# Side-chain mutations in a minibinder for an HTH HARE-type domain-containing protein

An exposed phenylalanine on a helix of the target is the most distinctive feature of this site, and side chains from several parts of the binder gather around it. The target is an HTH HARE-type domain-containing protein from Acidobacteriota, and the sequence shown may be one domain of it. The binder is an 85-residue minibinder. All structures and binding outcomes described here are computed; none is measured.

Target sequence: MRPIDRYDIGHVQEVIRQAHDELRQLMQQRAEIMKRIGTVKQTISGLANLFGDGVLNDELMELVDRKSNGRQPGFTKACRMILMESGRAMNSRDICDYFQEKLPDLLARHKDPMASVTTVLNRLVEYGEAEAVMSNGRRAWRWVADVPSSPTTGDQVGLVS

Starting design: SSLMEDFIDKLEEAAKEISPNRVLKVIQFLDRLGLTPEQEKEKEELLKEFEELAKAEEVDEEKERRKKARFFRWMKRILYRLFNQ

Folding the sequences together gives this model.
Amino acid sequence: MRPIDRYDIGHVQEVIRQAHDELRQLMQQRAEIMKRIGTVKQTISGLANLFGDGVLNDELMELVDRKSNGRQPGFTKACRMILMESGRAMNSRDICDYFQEKLPDLLARHKDPMASVTTVLNRLVEYGEAEAVMSNGRRAWRWVADVPSSPTTGDQVGLVS
Amino acid sequence: SSLMEDFIDKLEEAAKEISPNRVLKVIQFLDRLGLTPEQEKEKEELLKEFEELAKAEEVDEEKERRKKARFFRWMKRILYRLFNQ
């Protein structure tokens, strides 16, 4: 009958390792769920853009963040489209520059356009449509469909909290 | 689920009125979601048919209706897979 070693450091280290592995798995599952949510929202929004907003009831409009923008097609919609069409990470200044060049009327309604763009981009992350990254030491956002499925070792997705 | 079925029902009604050029844009949009090999084969057939319809000077309404119904069934299967996961 072998003695029970209550101070076996190897056993404690194994329990801690198992807990870390479980946490990593849960975080990965959360990321996968958020990616699926983003895909669903993008699909609904894209189909509404192509078929007309009449295909969305009020509940779906809320779920895809289209509140009241039907009468004033939307700053949020424009941010989303700019990010999606670029195919790359963009910071708030990049998006404001696009607005100034292509859509100045939408930009003119905001007294702090940089703050407004940043707010929308953070909401897109919250809803799973975009992901925050670091680009040249600056915060940027990338459309979820453009996120690599297997990020390279040197291009680790630095999620900005 | 009834929320998604309401959405799909509204898409079906809207699909009766959209142009062949708009159908082509919808097909290209859905292609970005990733298609099975079977869905890719159907996509290629649908693209050929709606490109032909978009170029036609004379509209065969019965033919267009049948092709739109086939297009919607293809789209509906993709959406059910997306929404049921």
């Amino acid at each position: 009958m072998r003695p029970i070693d209550r101070y076996d450091i190897g056993h404690v280290q194994e329990v801690i390792r198992q807990a870390h592995d479980e946490l990593r798995q849960l975080m990965q599952q959360r990321a996968e769920i958020m990616k699926r949510i983003g895909t669903v929202k993008q699909t609904i929004s894209g189909l509404a853009n192509l078929f007309g907003d009449g295909v969305l009831n009020d509940e779906l409009m809320e779920l895809v963040d289209r509140k009241s923008n039907g009468r004033q097609p939307g700053f949020t919609k424009a941010c989303r489209m700019i990010l999606m069409e670029s195919g790359r990470a963009m910071n708030s200044r990049d998006i404001c520059d696009y607005f100034q060049e292509k859509l100045p009327d939408l930009l003119a309604r905001h007294k702090d356009p940089m703050a407004s763009v940043t707010t929308v981009l953070n909401r897109l992350v919250e809803y799973g449509e975009a992901e925050a990254v670091m680009s040249n030491g600056r915060r940027a956002w990338r459309w979820v469909a453009d996120v690599p499925s297997s990020p390279t070792t040197g291009d680790q997705v630095g999620l900005v909290s | 689920s009834s929320l998604m079925e309401d959405f799909i029902d509204k898409l079906e009604e809207a699909a009766k009125e959209i142009s062949p050029n708009r159908v082509l844009k919808v097909i290209q949009f859905l292609d970005r979601l990733g298609l099975t090999p079977e869905q890719e084969k159907e996509k290629e057939e649908l693209l050929k048919e709606f490109e032909e319809l978009a170029k036609a000077e004379e509209v065969d309404e019965e033919k267009e209706r049948r092709k739109k119904a086939r297009f919607f069934r293809w789209m509906k299967r993709i959406l059910y897979r997306l929404f049921n996961q």

The phenylalanine is target F51. In the modelled starting complex, it is contacted by L11, A14 and I18 near the binder's N-terminus, by V26 on helix 2, and by F71 and M75 on helix 4. Beside it, target I44, L47, L50, V55 and L60 extend the greasy surface, which binder F7 and F29 help to cover. The edges are more polar: target T43 lies near the end of binder helix 2, and the G54–N57 stretch faces binder helix 1. Each mutant below is compared with the baseline, meaning the best design so far.

## K10R + V26A

K10 on binder helix 1 rests against target V55, and V26 on helix 2 covers target L50 and F51. This mutant lengthens the first side chain while keeping its positive charge, and trims the second to a methyl group.

From what the model says, K10R + V26A likely has no effect on binding, and the baseline stays as it is. R10 now hydrogen-bonds to the backbone of target G54 and also reaches N57, while A26 keeps F51 but gives up L50. The new polar contact may offset the lost greasy one, though the pair cannot be separated here.

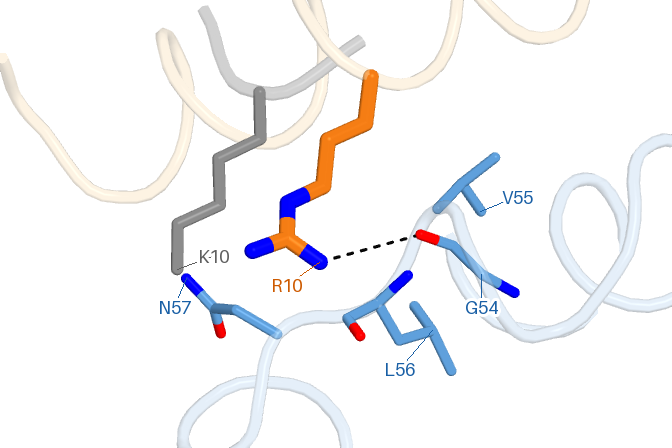
Close-up of K10R, with the old side chain gray, the new one orange and target residues G54, V55, L56 and N57 blue. Each close-up shows one of several predicted models, with close polar atoms joined by dashes; a bond that most other predictions lack is treated as absent in the text.

## L3K + V26Q

L3, at the start of binder helix 1, lies against target E59 and L60. V26 again covers target L50 and F51. Both mutations replace a greasy side chain with a polar one, and the first also adds a positive charge.

Evaluated computationally, the L3K + V26Q mutant is predicted to bind far more weakly than the baseline, which is retained. K3 forms a salt bridge with target E59 but leaves L60, and Q26 still touches both L50 and F51. Elsewhere, binder F71 loses F51, and F83 exchanges I44 for T43. A likely reason is the cost of placing polar groups against a greasy surface, which one salt bridge does not repay; which mutation costs more is unknown.

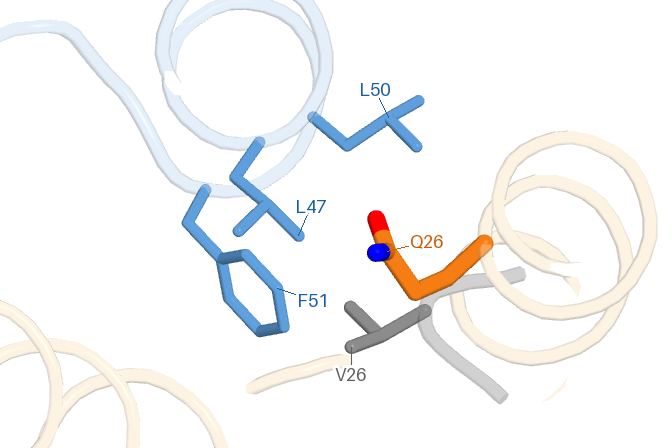
Close-up of V26Q, with target residues L47, L50 and F51.

## K10R + K25E

K10R returns, this time with a different partner. K10 touches target V55, while K25 on binder helix 2 only grazes target L50. K25E reverses the charge at that second position.

It is the K10R + K25E mutant whose binding is assessed here, and that binding is predicted to be stronger than the baseline's. Both mutations are carried forward in a new baseline. R10 hydrogen-bonds to the backbone of target G54 and L56 and lies against V55 and N57, while E25 settles more firmly on L50. Arginine's extra hydrogen-bonding capacity may help, but the change from lysine to glutamate is not isolated and may matter as much.

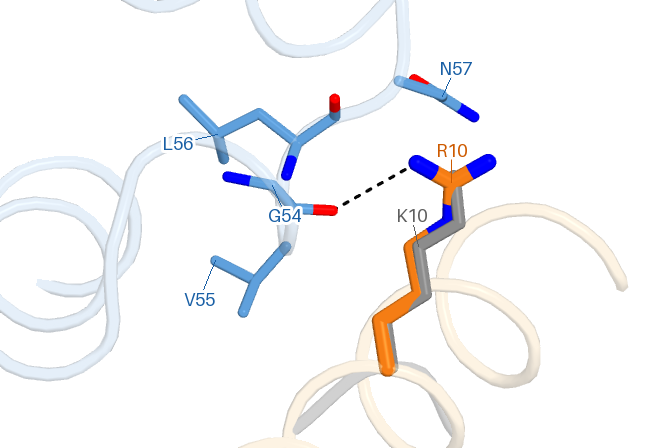
Close-up of K10R, with target residues G54, V55, L56 and N57.

## F7H + M75Q

F7 on binder helix 1 fills a broad greasy patch formed by target I44, L47, V55, L56 and L60. M75 on helix 4 lies against target F51. The mutations introduce a smaller, more polar ring and a polar amide.

The target and the F7H + M75Q mutant are predicted to associate about as readily as the target and the baseline, which does not change. H7 loses L47 and L56 but hydrogen-bonds to the backbone of V55, and Q75 stays against F51. The new hydrogen bond may compensate for the reduced greasy contact.

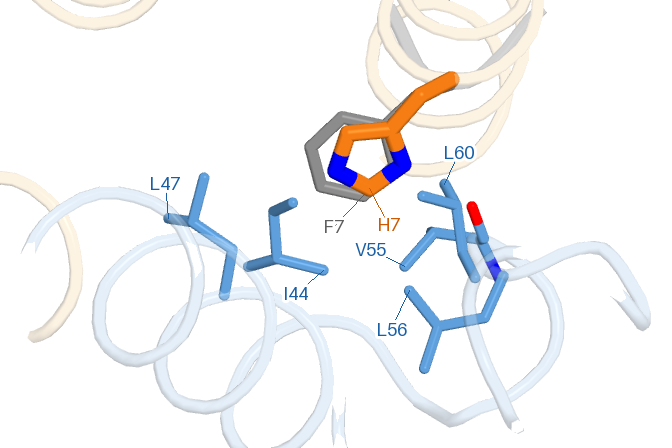
Close-up of F7H, with target residues I44, L47, V55, L56 and L60.

## L33Q

L33 sits toward the end of binder helix 2, where its greasy side chain rests against target T43. The single mutation L33Q puts a polar amide of similar length in its place.

With L33Q, the binder's predicted hold on the target tightens. The mutation is kept, and the new baseline carries K10R, K25E and L33Q. Q33 hydrogen-bonds to T43. An amide probably suits threonine's hydroxyl better than leucine does, and because the mutation is tested alone, the predicted gain belongs to it.

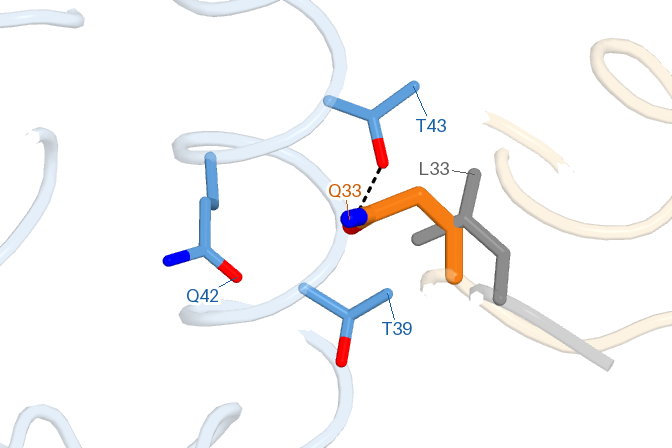
Close-up of L33Q, with target residues T39, Q42 and T43.

## V26A + K55R

V26 still covers target L50 and F51. K55, on binder helix 3, touches nothing on the target. One mutation removes greasy bulk at the interface; the other exchanges one positive side chain for another away from it.

From what the model says, V26A + K55R likely has no effect on binding, so the baseline stands. A26 keeps F51 and loses L50, and R55 remains clear of the target. Binder L30 and M75 both pick up target L47, which may make up for the smaller side chain at position 26.

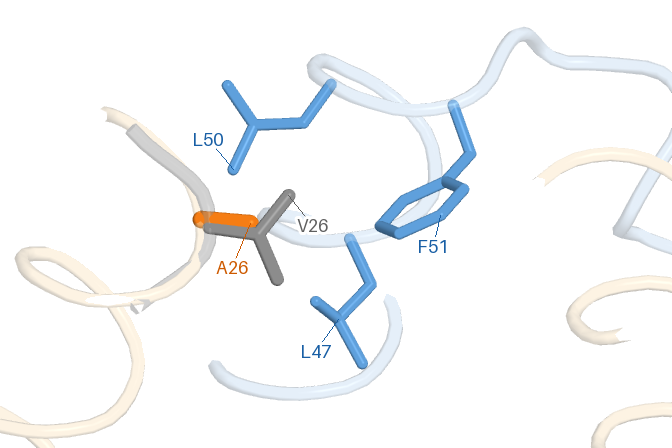
Close-up of V26A, with target residues L47, L50 and F51.

## A15L + V26A

A15 on binder helix 1 only brushes target F51, while V26 lies against both L50 and F51. This mutant adds greasy bulk at the first position and removes it at the second.

Evaluated computationally, the A15L + V26A mutant is predicted to bind more weakly than the baseline, which is kept. L15 now rests fully against F51, but A26 has only slight contact with L50 and F51. Binder L30 and M75 gain L47, and Q33 also lies against T43. The contacts do not explain the loss, since more appear than disappear.

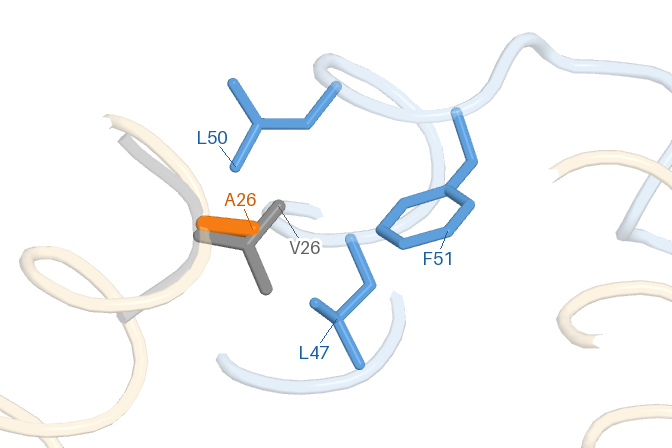
Close-up of V26A, with target residues L47, L50 and F51.

## A15L

The same enlargement at position 15 is now made alone, with V26 left in place. In the baseline, A15 has only marginal contact with target F51.

It is the A15L mutant whose binding is assessed here, and that binding is predicted to be on par with the baseline's; the mutation is not carried forward. L15 gains a firm contact with F51, but binder F71 loses its own. One greasy contact seems to replace another. The predicted loss in the previous mutant therefore does not follow from A15L alone.

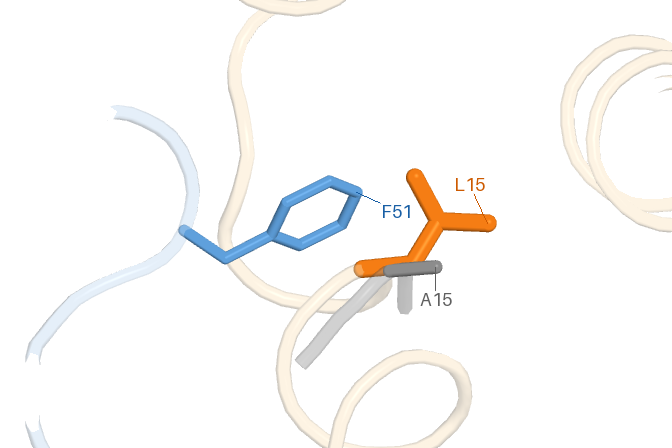
Close-up of A15L, with target residue F51.

## R10K + F29H

R10 hydrogen-bonds to the backbone of target G54 and lies against V55 and N57. F29, on binder helix 2, is wedged among target T43, G46, L47 and L50. The mutant restores the original lysine and replaces the phenylalanine with a smaller, more polar ring.

The R10K + F29H mutant is predicted to associate with the target less readily than the baseline, which stays in place. K10 retains only V55. H29 hydrogen-bonds to the backbone of T43 and still touches G46, L47 and L50. Histidine's polarity may suit this greasy pocket poorly, but the lost arginine contacts could contribute too.

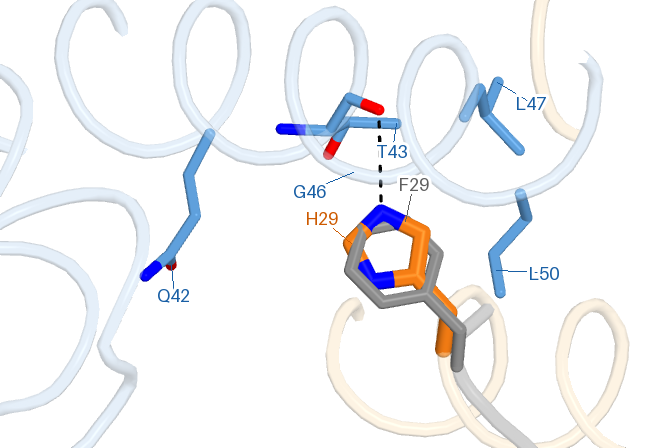
Close-up of F29H, with target residues Q42, T43, G46, L47 and L50.

## E57G

E57 lies in a binder loop and has no contact with the target. E57G removes its side chain, and with it a negative charge.

With E57G, the binder's predicted hold on the target is essentially unchanged, and so is the baseline. G57 is equally remote from the target. Distance from the interface is the likely reason.

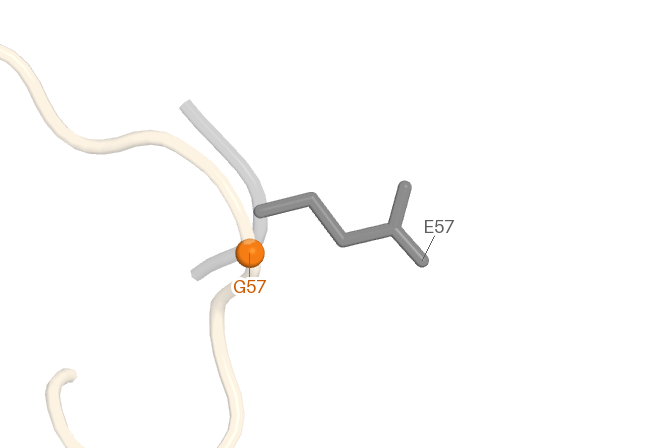
Close-up of E57G, where no target residue is close enough to be drawn.

## L11I + F29Y

L11 on binder helix 1 lies against target L47, F51 and V55. F29 fills the pocket lined by T43, G46, L47 and L50. L11I changes the branching of a greasy side chain, and F29Y adds a hydroxyl to an aromatic ring.

From what the model says, L11I + F29Y likely diminishes binding, and the baseline is retained. I11 loses L47 but keeps F51 and V55. Y29 keeps every contact of the phenylalanine and adds a hydrogen bond to the backbone of Q42. The added hydroxyl may still be costly in greasy surroundings, although the pair leaves this unproven.

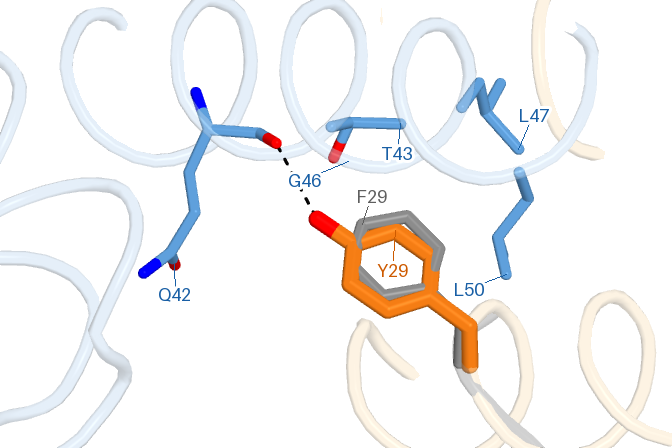
Close-up of F29Y, with target residues Q42, T43, G46, L47 and L50.

## A14S + A15G

A14 and A15 are neighbors on binder helix 1. A14 rests against target F51, and A15 merely grazes it. The mutations add a small hydroxyl at one position and remove a methyl group at the other.

Evaluated computationally, the A14S + A15G mutant is predicted to bind about as strongly as the baseline, which stays unchanged. S14 hydrogen-bonds to the backbone of F51, G15 still has slight contact, and binder F72 now reaches F51. These are small changes in size, and the new contacts may balance what is lost.

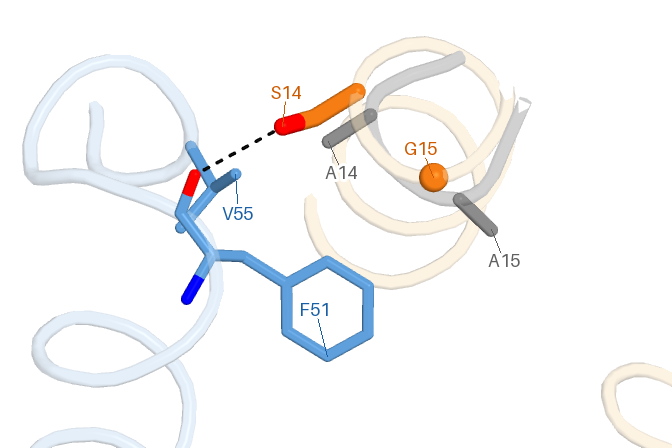
Close-up of A14S and A15G, with target residues F51 and V55.

## R22E

R22, at the start of binder helix 2, lies against target L50 and hydrogen-bonds to its backbone. R22E substitutes a shorter side chain of opposite charge.

It is the R22E mutant whose binding is assessed here, and that binding is predicted to be weaker than the baseline's. The mutation is dropped. E22 no longer touches the target, and binder E25 and F71 lose L50 and F51, respectively. The missing arginine hydrogen bond is a likely cause, and no second mutation clouds the comparison.

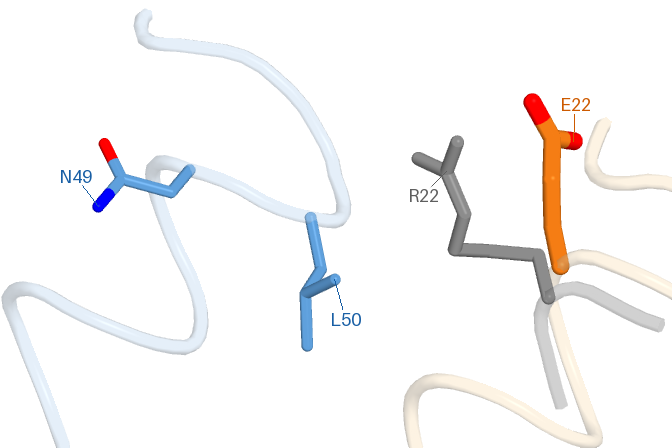
Close-up of R22E, with target residues N49 and L50.

## L3A + L11I

L3 lies against target E59 and L60, and L11 against L47, F51 and V55. The mutant shortens the first side chain and reshapes the second, and both remain nonpolar.

The L3A + L11I mutant is predicted to associate with the target about as readily as the baseline, which does not change. A3 only skims N57, E59 and L60; I11 gives up L47; and binder R10 loses N57. The contacts alone would suggest a loss, so the result is not explained by them. It does make L11I a less likely culprit in the earlier pairing with F29Y.

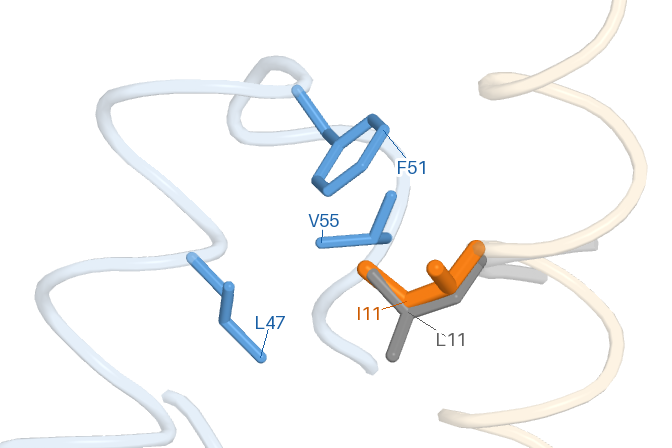
Close-up of L11I, with target residues L47, F51 and V55.

## A14I

A14 rests against target F51. A14I keeps the position greasy but makes the side chain considerably larger.

With A14I, the binder's predicted hold on the target is about the same, and the mutation is not adopted. I14 remains against F51, while binder R10 loses N57 and F71 loses F51. Contacts lost elsewhere may cancel any benefit from the added bulk.

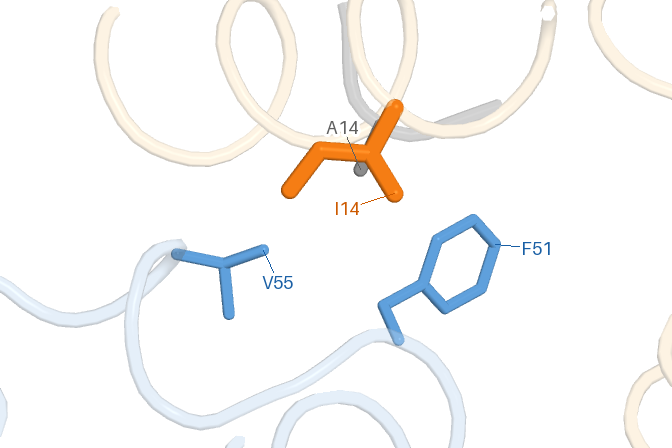
Close-up of A14I, with target residues F51 and V55.

## The overall best design

The best design carries K10R, K25E and L33Q, and is predicted to bind far more strongly than the starting design. Its modelled interface is confident.

Final design: SSLMEDFIDRLEEAAKEISPNRVLEVIQFLDRQGLTPEQEKEKEELLKEFEELAKAEEVDEEKERRKKARFFRWMKRILYRLFNQ

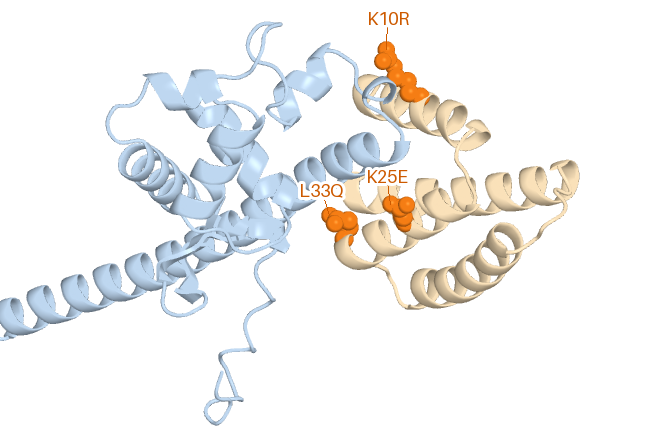
The whole final complex, with the target pale blue, the binder pale orange, and the side chains that differ from the start shown as orange spheres.

## What this target wants from a binder

The predictions favor a greasy core with selective polar contacts at its edges. Position 29 should stay phenylalanine: both mutants that give its ring a more polar character are predicted to be weaker, though each carries a second mutation. F7 and L11 cover much of the same greasy surface, yet histidine at 7 (alongside M75Q) and isoleucine at 11 (alongside L3A) appear tolerable.

At the edges, the clearest lessons come from single mutations. Arginine at 22 should be kept for its hydrogen bond to the backbone of target L50, and glutamine at 33 suits target T43. Arginine at 10 and glutamate at 25 are favored as a pair, with their separate contributions unresolved.

Around target F51, positions 14 and 15 accept small or larger side chains without predicted gain. Position 26 tolerates alanine in some settings, but not together with A15L. What to avoid is polarity at positions 3 and 26 together, and a negative charge at 22. New contacts alone are a poor guide: several mutants gain them with no predicted benefit.